# Editing a nanobody against a CRM domain-containing protein

The target is a CRM domain-containing protein from Pseudomonadota.

Target sequence: MPLSKKQIKFLRAKCHDLKAVIMLGQKGLTEEVLNELEIALTHHELVKIKLSVDDRDERKKMIVKICEKSQSKEVQSIGKTLSVYRVNPDKAIIEIPKG

Starting nanobody, numbered sequentially along the chain: QVQLVESGGGLVQPGGSLRLSCVASGFTSDYIMMNWFRQAPGKEREFVAGVSRITGRTYYADSVKGRFTVSRDDAKNTVYLQMNSLKPEDTGVYYCKRIELYSPTDLWGQGTQVTVSS

Computed backbone of the complex, before any changes:
Amino acid sequence: MPLSKKQIKFLRAKCHDLKAVIMLGQKGLTEEVLNELEIALTHHELVKIKLSVDDRDERKKMIVKICEKSQSKEVQSIGKTLSVYRVNPDKAIIEIPKG
Amino acid sequence: QVQLVESGGGLVQPGGSLRLSCVASGFTSDYIMMNWFRQAPGKEREFVAGVSRITGRTYYADSVKGRFTVSRDDAKNTVYLQMNSLKPEDTGVYYCKRIELYSPTDLWGQGTQVTVSS
């Protein structure tokens, strides 16, 4: 289910204070990185990822792949950073606005 | 505290199979991930495979994908690593690791030796 415009605006405001907790290295989006991203999303729900991809088109494709493989939603992409969101149904940490 | 005990290691010829078990006991809190790592002599521990309790997704290092399968049996508090088509480079001590939801310290098992040799 996609995030509403209101929800994205709310989450983007929270991205201001985030530090990147996931770094894509030269090997890109490996299974180990996806494992780490699963841990981070479960702990924090809103996660910032540093993308070490210089080409703009490749970076955009990488963002789509990250969201698909992690079942998360894109919140913000600035330069080479991506913030994604996924609720933790067992422990909702962020009170996301409805609708 | 949760205790993790690995078993199922041994000596096997190239092309052979082993099934590792990681039995957890003493649960006091939720966990999010059970991972397998391995360490060869003189090398750092490296990620092998993982399974998420929350999503059920599995993850495999490129070097083992297609040959290894991680699975879990929640009724037995056990995570398995089925290792097929074993190669000499799979030799090492295999550890299971539990990533806790609320604890800052991850829990490791004692390890089980896997040796793949002619």

All structures and outcomes described here are computed predictions, not laboratory measurements.

Variant 1. R57K+Y59R ranks far lower than the starting design, which serves as the first template. In the binder's CDR2, R57 rests against target Q71, while Y59 lies across the helical target residues L34, N35 and E38. Lysine keeps the charge at 57 but loses the flat guanidinium group, and arginine replaces the ring at 59 with a flexible, charged chain. Either could spoil the packing, but the model cannot place this variant reliably, so its contacts are unknown.

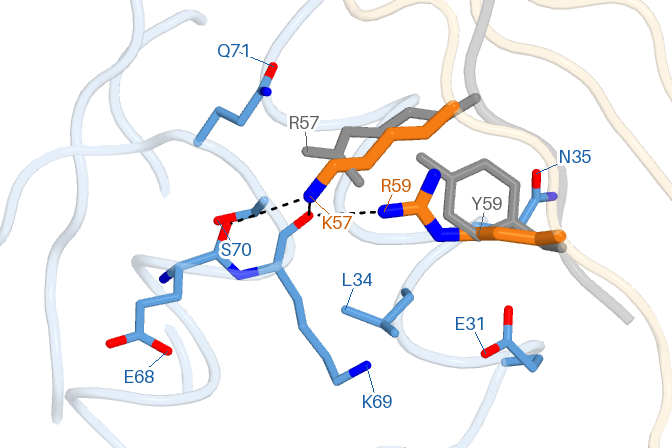
R57K+Y59R near target E31, L34, N35, K69 and Q71, with old side chains in gray, new ones in orange and target residues in blue. Only one of the repeated predictions is pictured each time, with dashes for its possible hydrogen bonds; the description keeps to bonds found in a majority of the models.

Variant 2. With S52R+L101F, predicted affinity falls sharply. Binder S52 in CDR2 hydrogen-bonds to target E38, and binder L101 in CDR3 makes a backbone hydrogen bond to target H43. Arginine can pair with glutamate, but it may be too long for a spot where serine already reaches. Phenylalanine could keep a backbone bond in principle, though its ring needs more room. No dependable pose emerges, and the two effects cannot be separated.

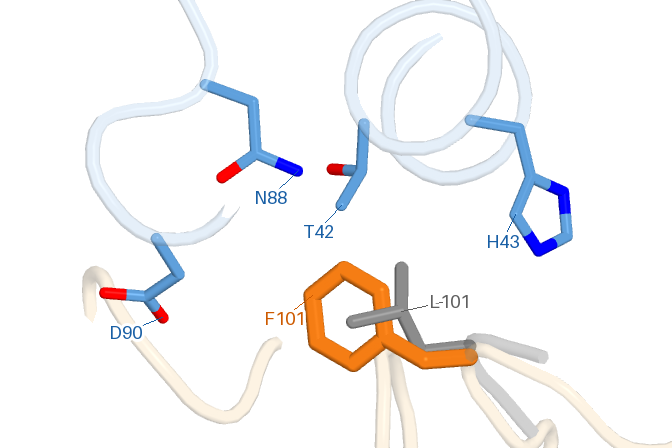
L101F laid onto the template's pose, with target T42, H43, N88 and D90.

Variant 3. N35Y is much less likely to bind, by the model. Binder N35 in CDR1 hydrogen-bonds to a target asparagine that happens to share its number, N35. Two amides can pair neatly because each offers both a donor and an acceptor. Tyrosine carries its polar group much farther out on a bulky ring, which probably breaks that match, and the binder's placement becomes uncertain.

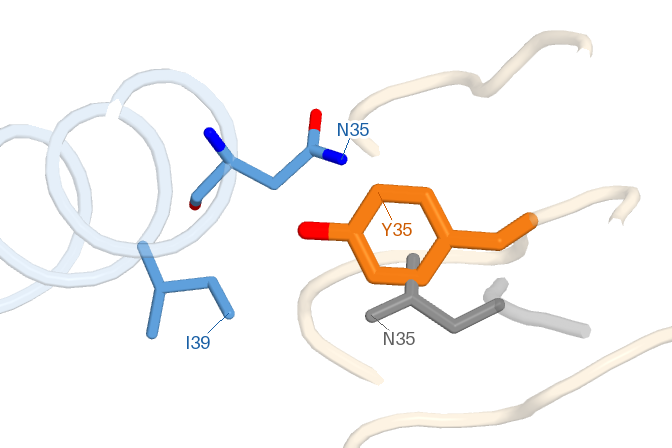
Binder N35Y with target N35 and I39.

Variant 4. T55G+Y102R is predicted to destabilize the complex severely. In CDR2, binder T55 touches target E38 and hydrogen-bonds to it, while CDR3's Y102 leans on target K91. Glycine removes the side chain at 55, and arginine would bring a positive charge toward the target lysine. Both are plausible costs, but there is no trustworthy pose to show what happens at either site.

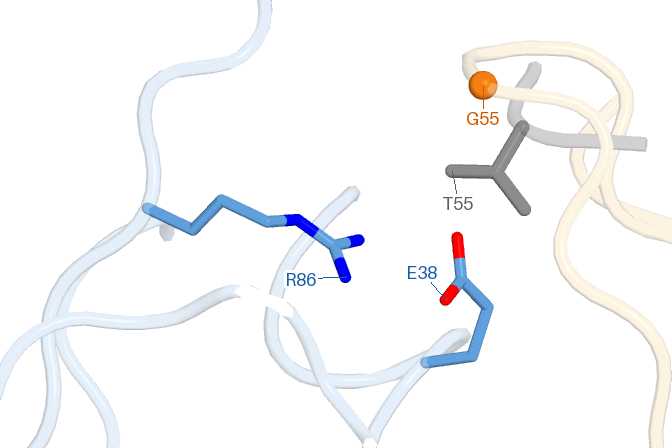
T55G with target E38 and R86.

Variant 5. T55G+P104G ranks far below the template. Binder position 55 again loses the side chain that meets target E38, and the model settles on no clear arrangement. Binder P104 has no consistent target contact, although its ring may stiffen CDR3. The shared T55G is a reasonable suspect here and in variant 4, but it is never tested alone, and two new glycines could also loosen the loops.

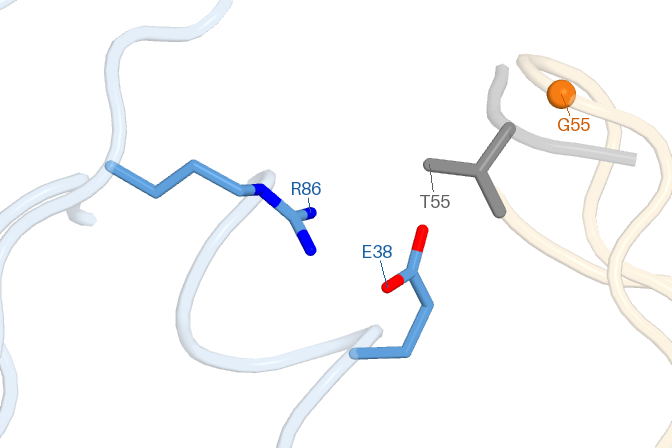
T55G overlaid on the template's pose, beside target E38 and R86.

Variant 6. G50D+I99L is predicted to bind much more weakly. Binder G50 in CDR2 only grazes target N35, and binder I99 in CDR3 sits against target I39. Aspartate adds bulk and negative charge near a target helix that already carries E31, E32 and E38. Leucine stays hydrophobic but moves the branch point, which could alter the fit on target I39. Without a reliable pose, both explanations remain guesses.

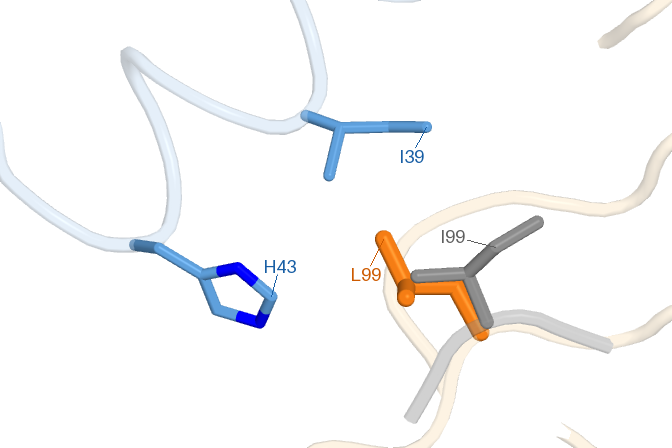
I99L laid onto the template's pose, with target I39 and H43.

Variant 7. I54L+T55I ranks higher and becomes the template. In CDR2, binder I54 only brushes target T42 and D90, whereas L54 settles against P89 in a target loop. Binder I55 gives up threonine's hydrogen bond to target E38, but still packs against that residue and also reaches target Q71. Better nonpolar packing may outweigh the lost bond, though neither edit can take the credit alone. The interface also shifts elsewhere. Binder R57 leaves target Q71 and forms a salt bridge with target E31, close to the like charge of target K69. Binder K65 trades its own salt bridge with E31 for simple contact, and binder E100 loses its backbone hydrogen bond to target H43.

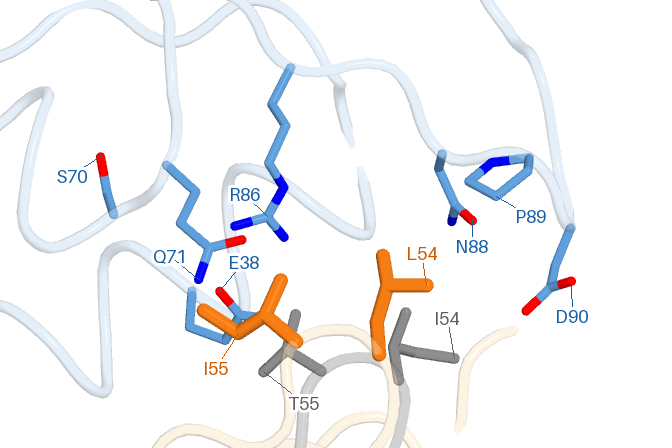
I54L+T55I with target E38, Q71, R86, P89 and D90.

Variant 8. Predicted affinity falls with L54F. Binder L54 rests on target P89, while the phenylalanine lies against target T42 and D90 instead, and binder K65 loses touch with target E31. The ring is accommodated, but it exchanges a nonpolar proline surface for more polar neighbors, which may suit it less well. The template keeps L54.

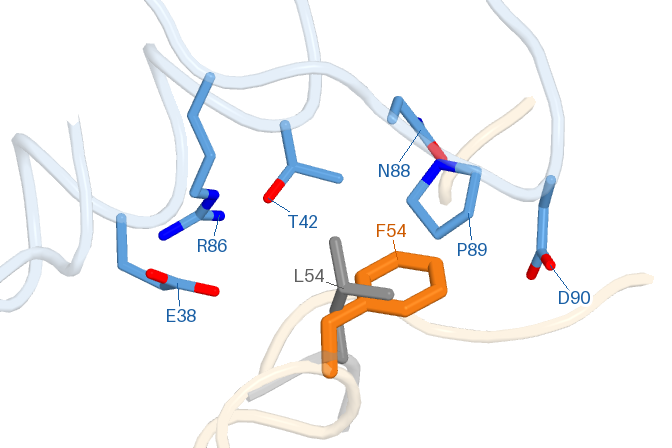
L54F with target T42, P89 and D90 among the surrounding residues.

Variant 9. M33L is predicted to bind more tightly, and it joins I54L+T55I in the template. This CDR1 position faces target N35, E38 and I39 with either side chain. Nearby, binder I32 gains contact with target E38 as binder Y59 loses it. Leucine is shorter and less flexible than methionine, so it may cover the same patch of helix at a smaller cost in lost motion. The contacts alone do little to explain the gain.

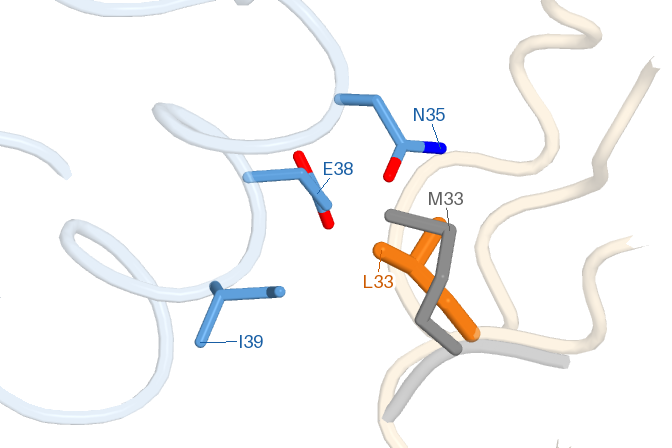
M33L with target N35, E38 and I39.

Variant 10. N35H makes binding far less likely, by the model. The edit replaces the binder amide that hydrogen-bonds to target N35, and no convincing pose remains. Histidine can also donate and accept hydrogen bonds, so polarity alone appears insufficient. As with tyrosine, the ring's size and geometry probably fit poorly.

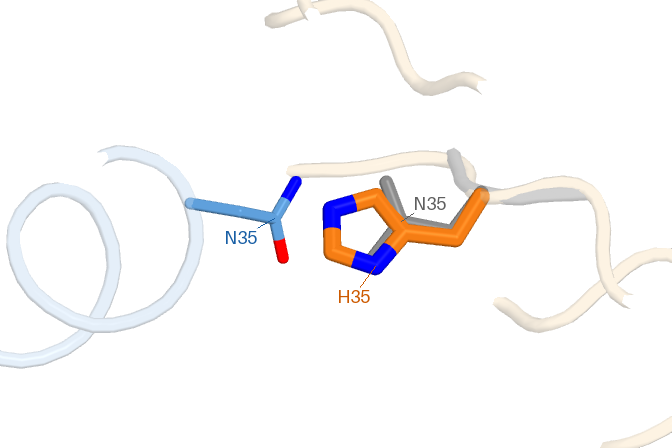
Binder N35H laid onto the template's pose, with target N35.

Variant 11. T58I leaves predicted affinity essentially unchanged, and the template retains T58. Threonine and isoleucine both make only glancing contact with target E31. Although this CDR2 position lies between the binder's contact residues R57 and Y59, it seems too little involved for the swap to matter.

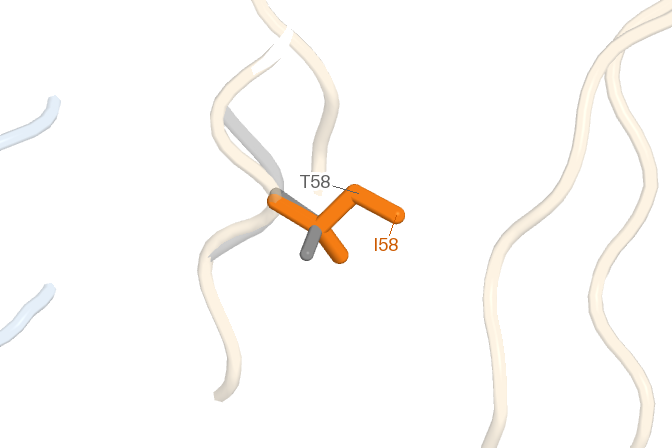
T58I, with no target residue close enough to be drawn.

Variant 12. R57I is predicted to destabilize the complex greatly. Binder R57 now forms the salt bridge with target E31 while sitting near target K69. Isoleucine would remove any repulsion from that lysine, but it has neither the charge nor the reach to pair with the glutamate. The model no longer places the binder with confidence, suggesting that the attraction is worth more than the repulsion costs.

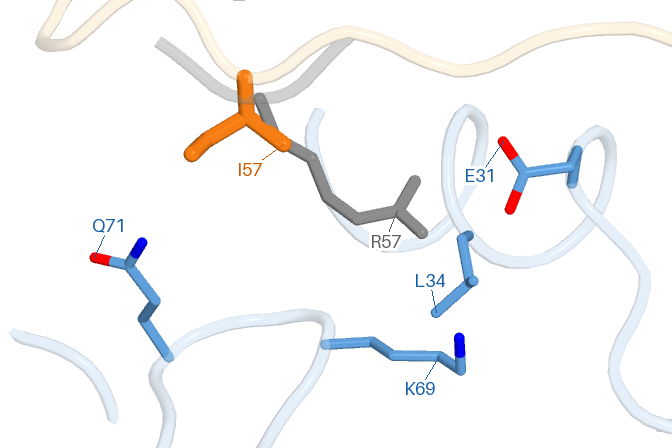
R57I overlaid on the template's pose, with target E31, L34, K69 and Q71.

Variant 13. L54I ranks about level with the template and is not carried forward. The restored binder isoleucine keeps leucine's contact with target P89 and adds target T42, while binder L101 picks up target D90. These extra contacts bring no clear benefit. With binder L33 and I55 present, either aliphatic isomer seems adequate at 54. That hints that T55I matters more in variant 7, although position 33 differs between the two comparisons.

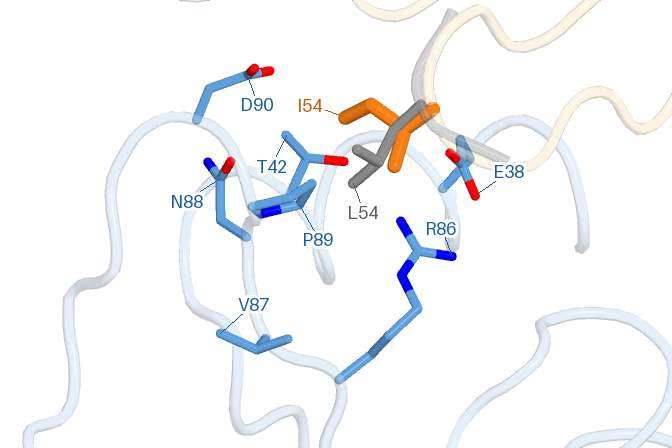
L54I with target E38, T42, R86, P89 and D90.

Variant 14. With L33W, the design ranks far lower. Binder L33 fits against target N35, E38 and I39, in the middle of the contacted helix. Tryptophan is also hydrophobic, but its large, rigid rings probably cannot fit without pushing the partners apart. The model offers no reliable pose to confirm this.

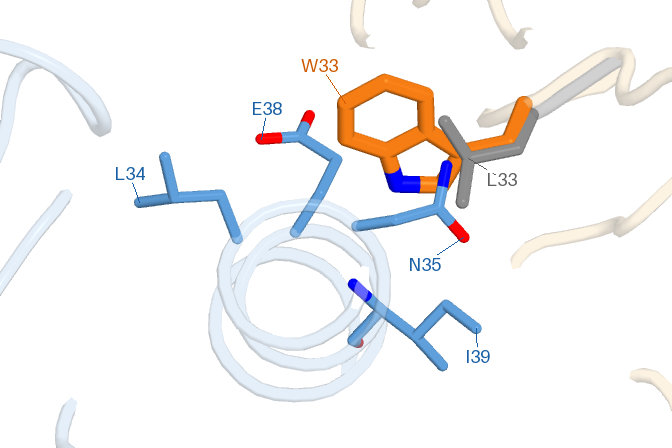
L33W laid onto the template's pose, with target L34, N35, E38 and I39.

Variant 15. N35I sends predicted affinity steeply down. Isoleucine is nearer to asparagine in size than tyrosine is, but its side chain cannot hydrogen-bond to target N35, and the binding arrangement is again unresolved. Taken together, tyrosine, histidine and isoleucine suggest that binder position 35 needs both a compact shape and a precisely placed polar group.

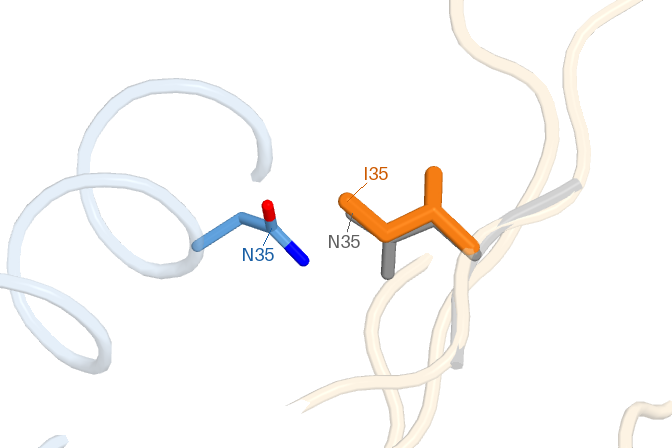
Binder N35I overlaid on the template's pose, with target N35.

Variant 16. L33I+I55T is predicted to bind far more weakly. In the template, binder L33 meets target N35, E38 and I39, and binder I55 lies against target E38, Q71 and R86. Isoleucine at 33 branches closer to the backbone, which may crowd the helix, while threonine at 55 offers less nonpolar surface. The new contacts cannot be determined. Since the starting design holds a pose with T55, L33I may well contribute, but it is not isolated.

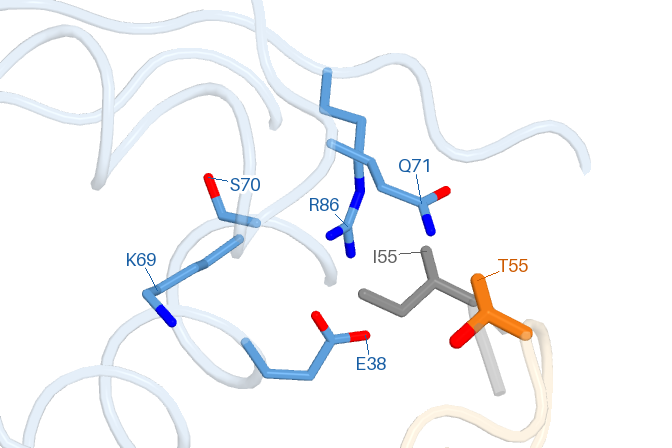
I55T laid onto the template's pose, with target E38, K69, S70, Q71 and R86.

Variant 17. L33M+L54I ranks much lower than the template. Binder M33 still touches target N35, E38 and I39, but binder I32 loses target E38. Binder I54 now only skims target P89 and nearby residues, including T42 and D90. Variant 9 points to some cost for restoring methionine, whereas L54I alone is neutral in variant 13. The large drop suggests that the positions are coupled, with isoleucine at 54 seating well only when 33 is leucine. It also cautions against crediting T55I alone for variant 7, since T55I is the only edit left here.

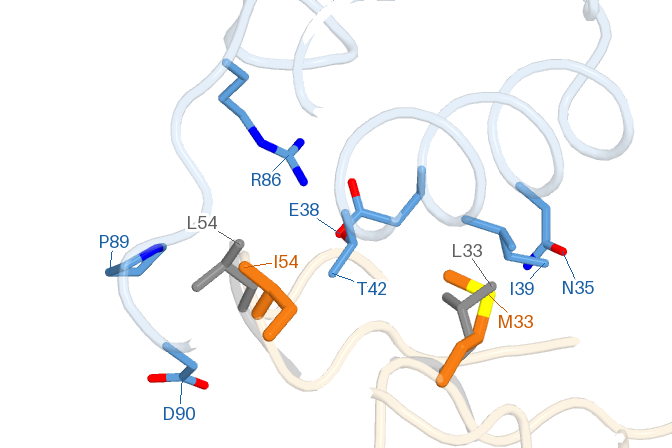
L33M+L54I with target N35, E38, I39, T42, R86, P89 and D90.

Variant 18. R57N is far less likely to bind, according to the model. Binder N57 finds a hydrogen bond to the backbone of target K69 and removes the like-charge pairing, but the salt bridge to target E31 is gone. A short polar residue thus shares the fate of the hydrophobic one in variant 12, supporting the inference that this position needs length and positive charge.

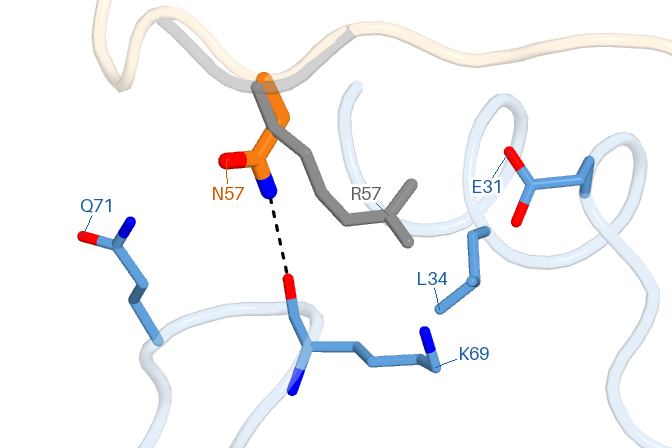
R57N with target E31, L34, K69 and Q71.

The best design overall is variant 9, which carries M33L+I54L+T55I. It ranks far higher than the starting nanobody, and its interface is predicted with confidence.

Final sequence: QVQLVESGGGLVQPGGSLRLSCVASGFTSDYILMNWFRQAPGKEREFVAGVSRLIGRTYYADSVKGRFTVSRDDAKNTVYLQMNSLKPEDTGVYYCKRIELYSPTDLWGQGTQVTVSS

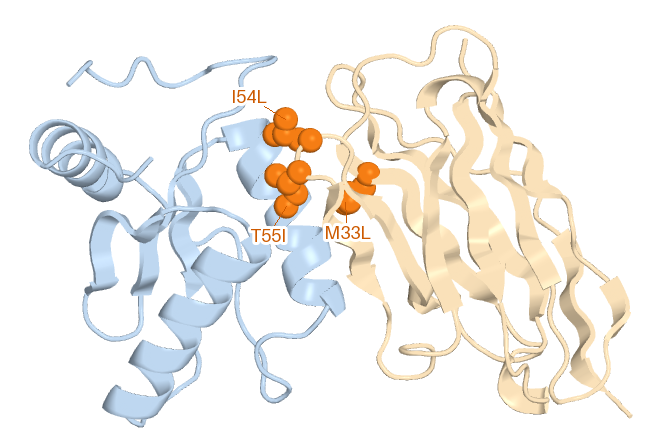
The whole final complex, with the target in pale blue, the binder in pale orange and the M33L+I54L+T55I side chains as orange spheres.

For this target, the predictions favor medium-sized aliphatic side chains packed around a few precise polar contacts. Binder I32, L33 and I99 cover the target helix around I39, with leucine preferred over methionine at 33. Binder F47 lies on target E32, and binder Y59 on target L34 and N35. In CDR2, the favored pair is L54 against target P89 and I55 against target E38, Q71 and R86. Isoleucine also serves at 54 when L33 is present. In CDR3, L101 and Y102 meet target K91, and Y102 hydrogen-bonds to the backbone of target D90.

Among the polar contacts, the predictions most clearly favor keeping binder N35 for its hydrogen bond to target N35, and binder R57 for its salt bridge to target E31. Binder S52 bonds to target E38 and the backbone of binder Y60 to target E31, though no variant tests these separately. The predictions disfavor large aromatics at binder 33 and 54, rings or hydrophobic residues at 35, and shorter, uncharged residues at 57. Glycine at 55 and new charges at 50, 52, 59 or 102 also look unfavorable, but that evidence comes only from paired edits.